# Fitting a nanobody to acyl carrier protein

One serine stands out on acyl carrier protein: the attachment point for the phosphopantetheine arm that carries growing fatty acids. The site considered here runs along the helix that begins at this serine and extends to a second helix, mixing hydrophobic and acidic side chains.

Target sequence: MSTVEERVKKIVCEQLGVKEGDVQLTSKFVEDLGADSLDTVELVMALEEEFETEIPDEEAEKITTVQDAIDYILANQ

Starting nanobody: EVQLVESGGGLVQPGGSLTLSCAASGSVSNIEVMAWYRQAPGKKRELVAGITRSGRIRYMDSVKGRFTISRDNAKNSVYLQMNSLRAEDTAVYYCAAHEMIPGYKTYWGQGTLVTVSS

Co-folded model of the target and the binder:
């Protein structure tokens, strides 16, 4: 049974091409995991699709770490 | 504030070609990504192709080799050349502009209908 954390980490690994062992909850998408501008757009879209939610721009700009993404999803399920 | 003006949609036969154009105006200095999205009836919106200011390009798998995105930074414009069109390419196509600094922001065009039918 997959947790929100496990599902988010899987998406991050798939979208950014990183290994799960390199992904921490405190990892920043841009600074730590190397996301560029296209990666960021695609990551937001992938999270919206996986969790069947919308992430408004003002919320998306606050999502800078893996934990931030998990927290948003848990608050909006 | 950014305004996007799209053009180029229409009706085309399978195997045909169409060019979509989109020009951005207003506060355009912070636009990092310009992109084309599409949405067919009953389906979720999907990213067709995107291009960064520096020219890095991404395509969805089903359009690779058939569609070409290009960008003119001096005109703040993005283009989508669509070749070898198929019925499944029928959708409303949306131009989008993404800012990343100072904060995440997406601007959308009105959409232009592309219909691929005999």
């Amino acid at each position: 049974m997959s947790t929100v954390e496990e599902r988010v980490k899987k998406i991050v690994c798939e979208q950014l091409g990183v290994k799960e062992g390199d992904v921490q909850l405190t990892s920043k998408f841009v600074e730590d995991l190397g996301a560029d501008s296209l990666d960021t757009v695609e990551l937001v879209m992938a999270l919206e699709e996986e969790f069947e939610t919308e992430i408004p721009d003002e919320e998306a700009e606050k999502i800078t770490t893996v934990q931030d993404a998990i927290d948003y999803i848990l608050a909006n399920q | 504030e950014v305004q996007l003006v799209e053009s180029g949609g229409g009706l085309v036969q399978p195997g045909g070609s169409l060019t979509l154009s989109c020009a951005a105006s207003g506060s355009v200095s912070n636009i990092e990504v310009m992109a084309w999205y599409r949405q067919a009836p009953g389906k979720k919106r999907e990213l067709v192709a995107g291009i960064t200011r520096s020219g890095r390009i991404r395509y969805m798998d089903s359009v690779k080799g058939r569609f070409t995105i290009s960008r003119d930074n001096a005109k703040n414009s993005v283009y989508l050349q669509m070749n070898s069109l198929r019925a499944e390419d029928t959708a409303v196509y949306y131009c989008a502009a993404h800012e990343m600094i100072p904060g995440y922001k997406t601007y959308w065009g009105q959409g232009t209908l592309v219909t691929v039918s005999s």

The serine is target Ser37. Numbering is sequential along each chain and follows no antibody scheme. All structures here are computed, so every effect on binding is a prediction and not a measurement.

Each variant makes one change to the working design, the best so far, and is compared with it. A change is carried forward only if it improves the prediction.

## R58S

Q: Binder Arg58, in CDR2, forms salt bridges with target Asp39 and Glu42 and rests against Glu42. What happens when a small, neutral serine replaces it?

A: Predicted affinity is much higher, and R58S enters the working design. Ser58 touches target Leu38 and hydrogen-bonds to Glu42, while binder Thr106 gains a hydrogen bond to target Asp57. The shorter side chain may let the nanobody settle into a better fit, outweighing the lost salt bridges.

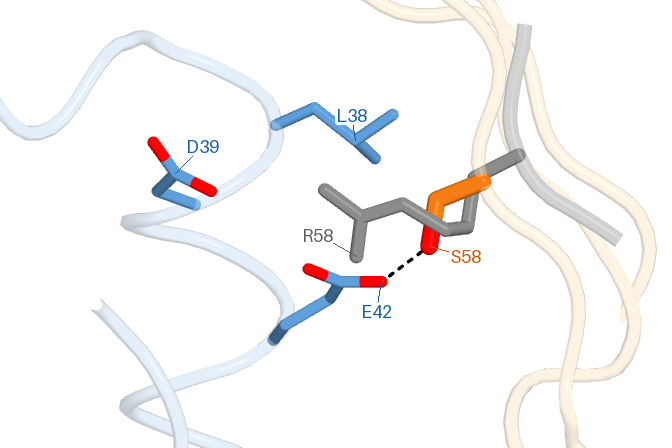
R58S near target Leu38, Asp39 and Glu42, with the old side chain gray, the new one orange and target residues blue. The close-ups each come from a single predicted structure, whose polar contacts are dashed; the text counts only contacts that most of the models share.

## Y104T

Q: In CDR3, binder Tyr104 lies against target Asp57, Ala60 and Glu61, with a backbone hydrogen bond to Glu61. How does threonine, with a hydroxyl but no ring, compare?

A: It gives much lower predicted affinity. Thr104 only grazes target Thr40, Asp57 and Glu61, and binder Thr106 loses its hydrogen bonds to Asp57. The ring probably both covers this patch and steadies the neighboring stretch of loop.

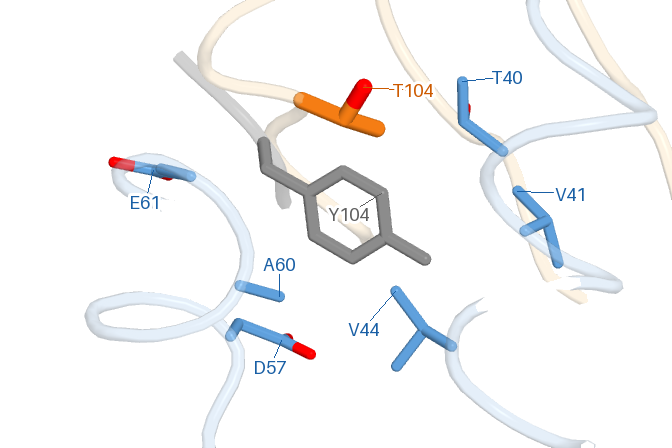
Y104T with target Thr40, Val41, Val44, Asp57, Ala60 and Glu61.

## G50E

Q: Binder Gly50, in CDR2, has only slight contact with target Leu38. What follows from putting glutamate there?

A: Modeled affinity is far lower, and no reliable bound arrangement emerges, so new contacts cannot be described. Plausibly, glutamate crowds a tight space and brings negative charge toward an already acidic surface.

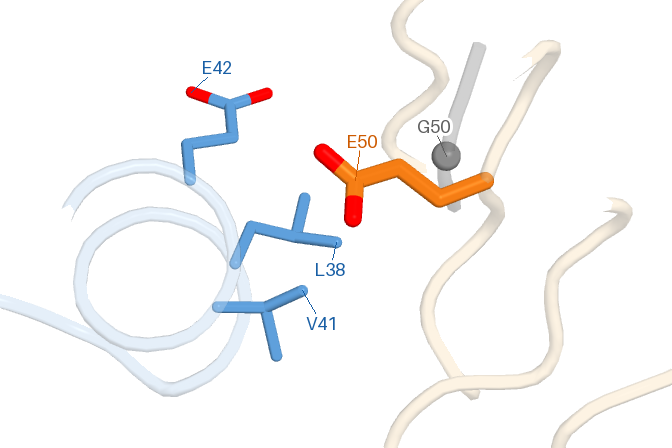
G50E beside target Leu38, Val41 and Glu42.

## M100F

Q: Binder Met100, in CDR3, rests on target Ser37. What is the effect of trading its flexible chain for a phenylalanine ring?

A: Predicted affinity is higher, so the working design takes up M100F. Phe100 keeps the Ser37 contact and also reaches target Thr40 and Val41. A broad, rigid ring seems to cover this turn of the helix more fully.

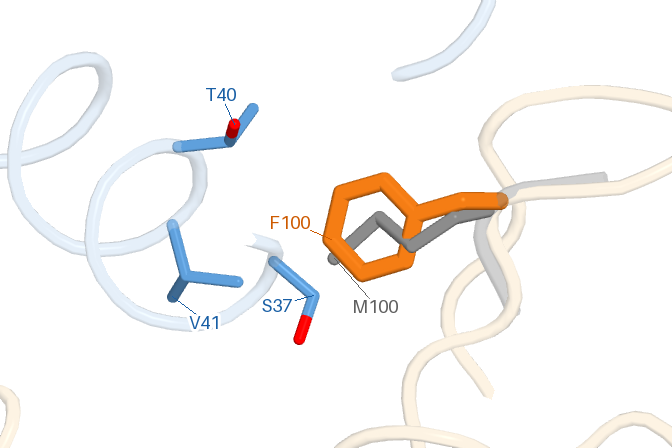
M100F next to target Ser37, Thr40 and Val41.

## Y104H

Q: Binder Tyr104 now contacts target Thr40 as well as Asp57, Ala60 and Glu61. How does a different aromatic residue, histidine, fare in this CDR3 position?

A: The variant has much lower computed affinity. His104 just brushes target Glu61, and binder Phe100 loses its packing against Ser37, Thr40 and Val41. The smaller, more polar ring apparently cannot keep CDR3 seated as tyrosine does.

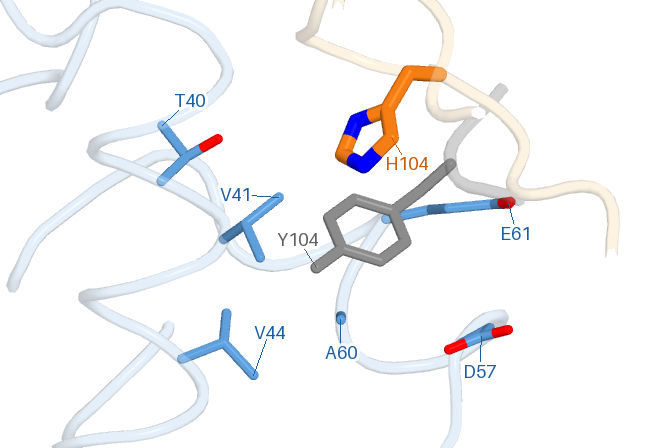
Y104H among target Thr40, Val41, Val44, Asp57, Ala60 and Glu61.

## T52N

Q: Binder Thr52, in CDR2, sits against target Leu38. What does asparagine's amide do in its place?

A: Predicted affinity is about the same, and Thr52 stays. Asn52 trades the Leu38 contact for a hydrogen bond to target Ser37. Binder Glu32 also bonds to Ser37 and binder Val33 reaches target Val41, but binder Phe100 and Tyr104 lose touch with Val41 and Thr40, respectively. The gains and losses appear to cancel.

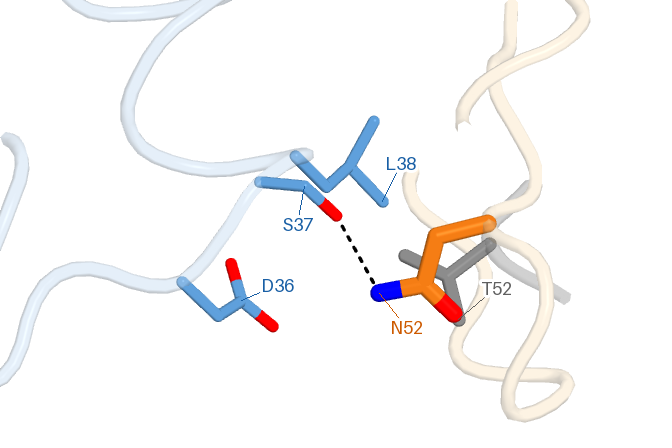
T52N near target Asp36, Ser37 and Leu38.

## V33Q

Q: In CDR1, binder Val33 nestles against target Ser37 and Leu38. What if it becomes the longer, polar glutamine?

A: Expected affinity is much lower, and the nanobody can no longer be placed on the target with confidence. Glutamine may be too long or too polar for the spot beside Leu38; this variant alone cannot separate the two.

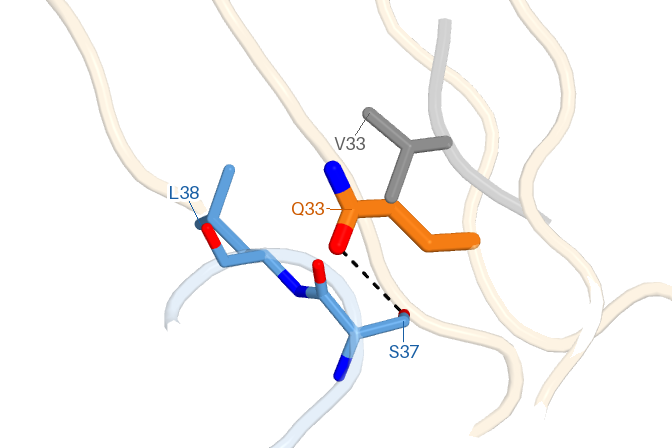
V33Q with target Ser37 and Leu38.

## R56Y

Q: Binder Arg56, in CDR2, makes salt bridges to target Asp36 and Asp39 and leans on Leu38. How does tyrosine perform here?

A: Predicted affinity is lower. Tyr56 still meets Leu38, but a neutral side chain cannot form the salt bridges. Their loss is the likely cost, which suggests that positive charge is worth more here than at binder position 58.

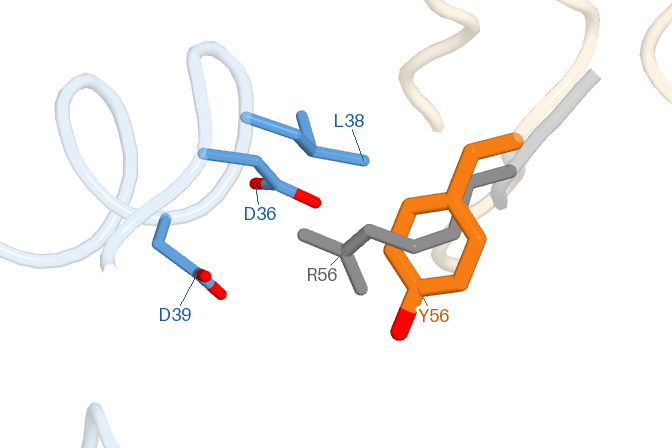
R56Y beside target Asp36, Leu38 and Asp39.

## R56W

Q: Suppose binder Arg56, with its salt bridges to target Asp36 and Asp39 and its contact with Leu38, becomes tryptophan instead. What does the larger ring do?

A: Modeled affinity is far lower, with no dependable bound structure to inspect. Tryptophan removes the charge just as tyrosine does, and its extra bulk may also be hard to accommodate.

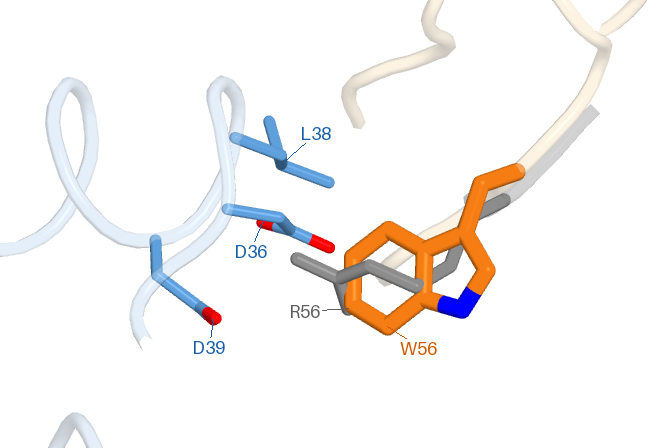
R56W near target Asp36, Leu38 and Asp39.

## S58V

Q: Binder Ser58, in CDR2, touches target Leu38 and hydrogen-bonds to Glu42. What comes of a switch to hydrophobic valine?

A: The result is much lower predicted affinity. Val58 contacts both residues but makes no hydrogen bond, and nonpolar bulk beside a carboxylate is probably unfavorable. Taken with the arginine comparison, this suggests that the position suits a side chain both small and polar.

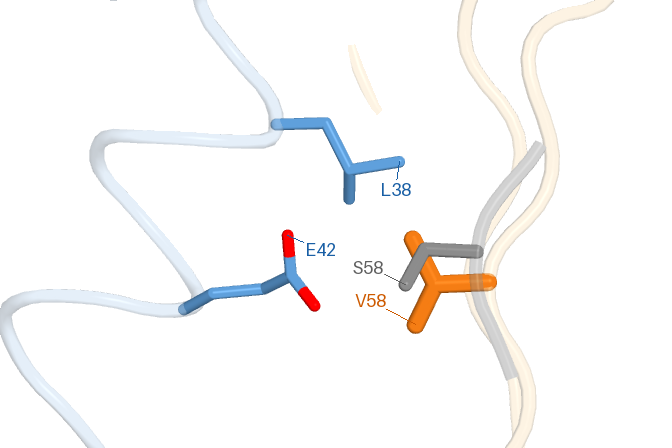
S58V with target Leu38 and Glu42.

## T106I

Q: Binder Thr106, in CDR3, engages target Asp57 through backbone and side-chain hydrogen bonds. How does isoleucine, also branched but without a hydroxyl, compare?

A: Computed affinity is much lower. Ile106 rests against Asp57 without those bonds. Binder Trp108 picks up a hydrogen bond to Asp57, but binder Tyr104 loses its packing with target Thr40, Asp57 and Ala60. Threonine's bonds likely help hold the tyrosine in position.

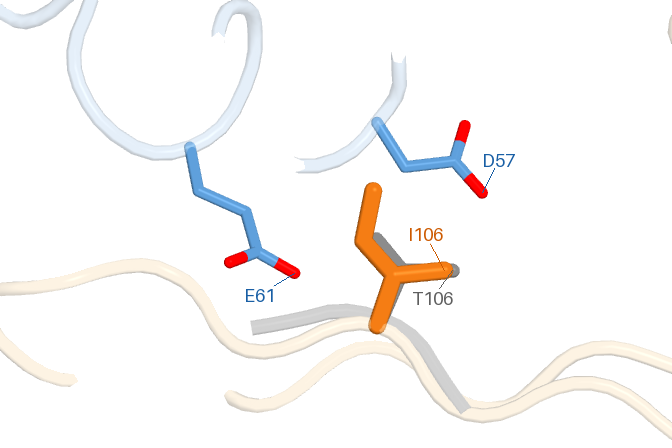
T106I near target Asp57 and Glu61, with the old binder superimposed on the new pose.

## G103A

Q: Binder Gly103, in CDR3, only skims target Glu61. What does adding a methyl group, to make alanine, do?

A: Predicted affinity is higher, and G103A joins the working design. Ala103 likewise hardly meets Glu61, so the contacts do not explain the gain. One possibility is that alanine restricts the backbone and favors the loop's bound shape.

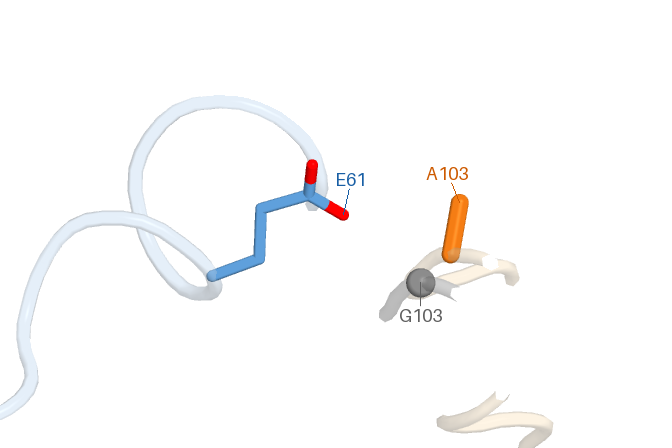
G103A next to target Glu61.

## V33N

Q: Binder Val33, in CDR1, contacts target Ser37 and Leu38. What happens with asparagine, an amide close to valine in size?

A: Affinity is predicted to be far lower, and the binding arrangement becomes uncertain. Since both the short and the long amide fare poorly, length alone is an unlikely cause. Valine's nonpolar, branched shape probably matters beside Leu38.

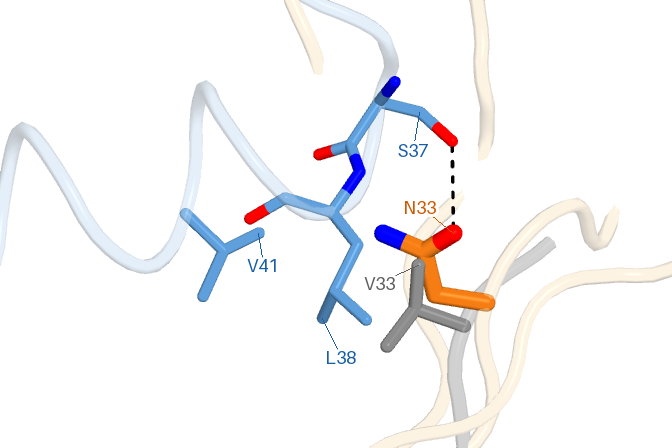
V33N beside target Ser37, Leu38 and Val41.

## F100M

Q: Binder Phe100 spans target Ser37, Thr40 and Val41. With Ala103 now in the binder's CDR3, what does returning to methionine do?

A: It leaves predicted affinity much lower. Met100 retains only the Ser37 contact. The comparison thus favors phenylalanine in both backgrounds, supporting the idea that covering Thr40 and Val41 is valuable.

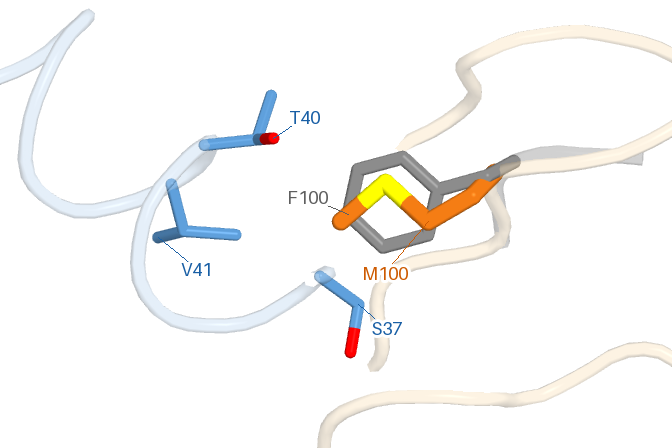
F100M with target Ser37, Thr40 and Val41.

## H98L

Q: Binder His98, in CDR3, lies against target Val41. What is the effect of facing that hydrophobic residue with leucine?

A: Modeled affinity is much lower. Leu98 still touches Val41, but binder Phe100 loses its own Val41 contact, and binder Tyr104 parts from target Thr40. Histidine's flat, polar ring may help arrange the loop in a way leucine cannot.

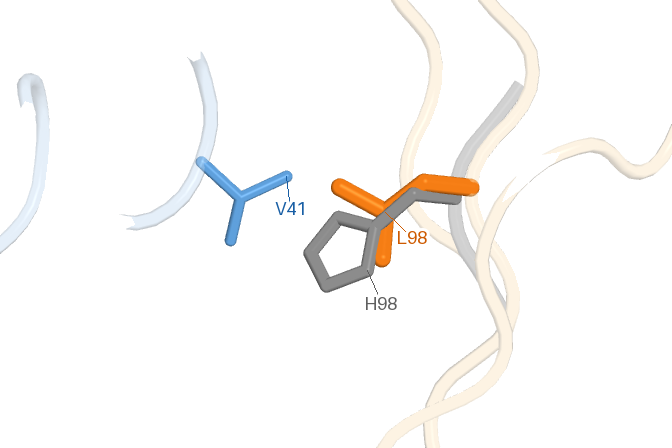
H98L next to target Val41.

## I57L

Q: Binder Ile57, in CDR2, makes marginal contact with target Leu38. What follows when its isomer leucine takes over?

A: Predicted affinity is essentially unchanged, and the working design keeps Ile57. Leu57 remains on the fringe of Leu38, while binder framework residue Leu47 gains a contact with target Glu42. The position seems too peripheral for so mild a change to matter.

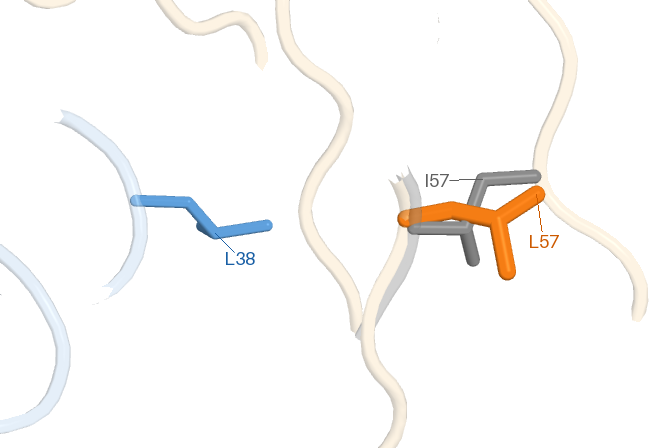
I57L near target Leu38.

## Y104W

Q: Binder Tyr104, in CDR3, covers target Thr40, Asp57, Ala60 and Glu61, with a backbone hydrogen bond to Glu61. How does tryptophan compare?

A: Computed affinity stays about level, so Tyr104 remains. Trp104 keeps those interactions and adds target Val44, but binder Phe100 loses contact with Thr40. Either large ring seems to serve, with tryptophan's extra reach perhaps offset by its neighbor's loss.

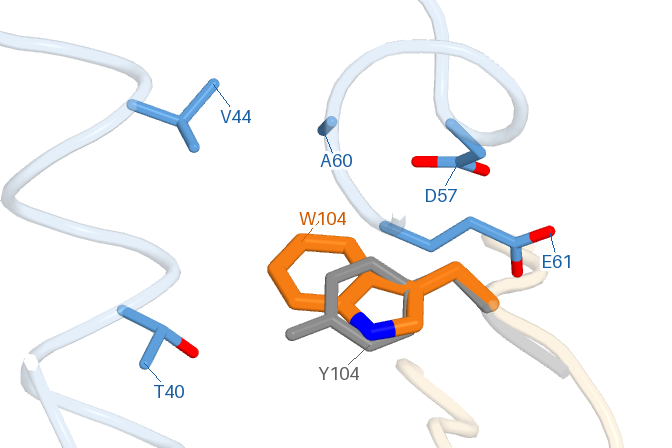
Y104W with target Thr40, Val44, Asp57, Ala60 and Glu61.

## R58S, M100F and G103A together

The best design overall carries R58S, M100F and G103A. Its predicted affinity is much higher than that of the starting nanobody, and its interface is modeled with confidence.

Final sequence: EVQLVESGGGLVQPGGSLTLSCAASGSVSNIEVMAWYRQAPGKKRELVAGITRSGRISYMDSVKGRFTISRDNAKNSVYLQMNSLRAEDTAVYYCAAHEFIPAYKTYWGQGTLVTVSS

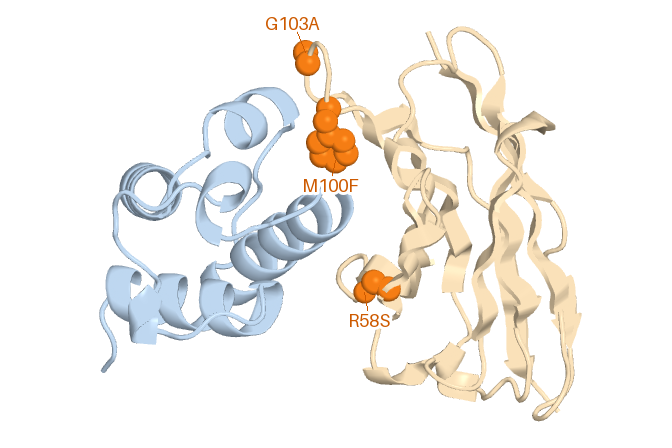
The whole final complex, with the target pale blue, the binder pale orange and the side chains changed by R58S, M100F and G103A as orange spheres.

## What this target wants from a binder

The predictions favor close, largely nonpolar packing along the helix that starts at target Ser37. Binder Val33 and Thr52 meet target Leu38, the ring of binder Phe100 covers Ser37, Thr40 and Val41, and binder His98 adjoins Val41. Framework Tyr37 of the binder touches target Met45, though no variant tests it.

At the acidic residues, the predictions favor a particular partner for each: positively charged binder Arg56 for target Asp36 and Asp39, small polar binder Ser58 for Glu42, and the hydroxyl of binder Thr106 for Asp57. They also favor a large aromatic, tyrosine or tryptophan, at binder position 104 to bridge the two helices, with alanine preferred to glycine just before it.

In the binder, they argue against amides at 33, glutamate at 50, neutral aromatics at 56, arginine or valine at 58, leucine at 98, methionine at 100, smaller residues at 104 and isoleucine at 106. Even on this acidic target, a salt bridge appears to help only where the side chain that makes it also fits.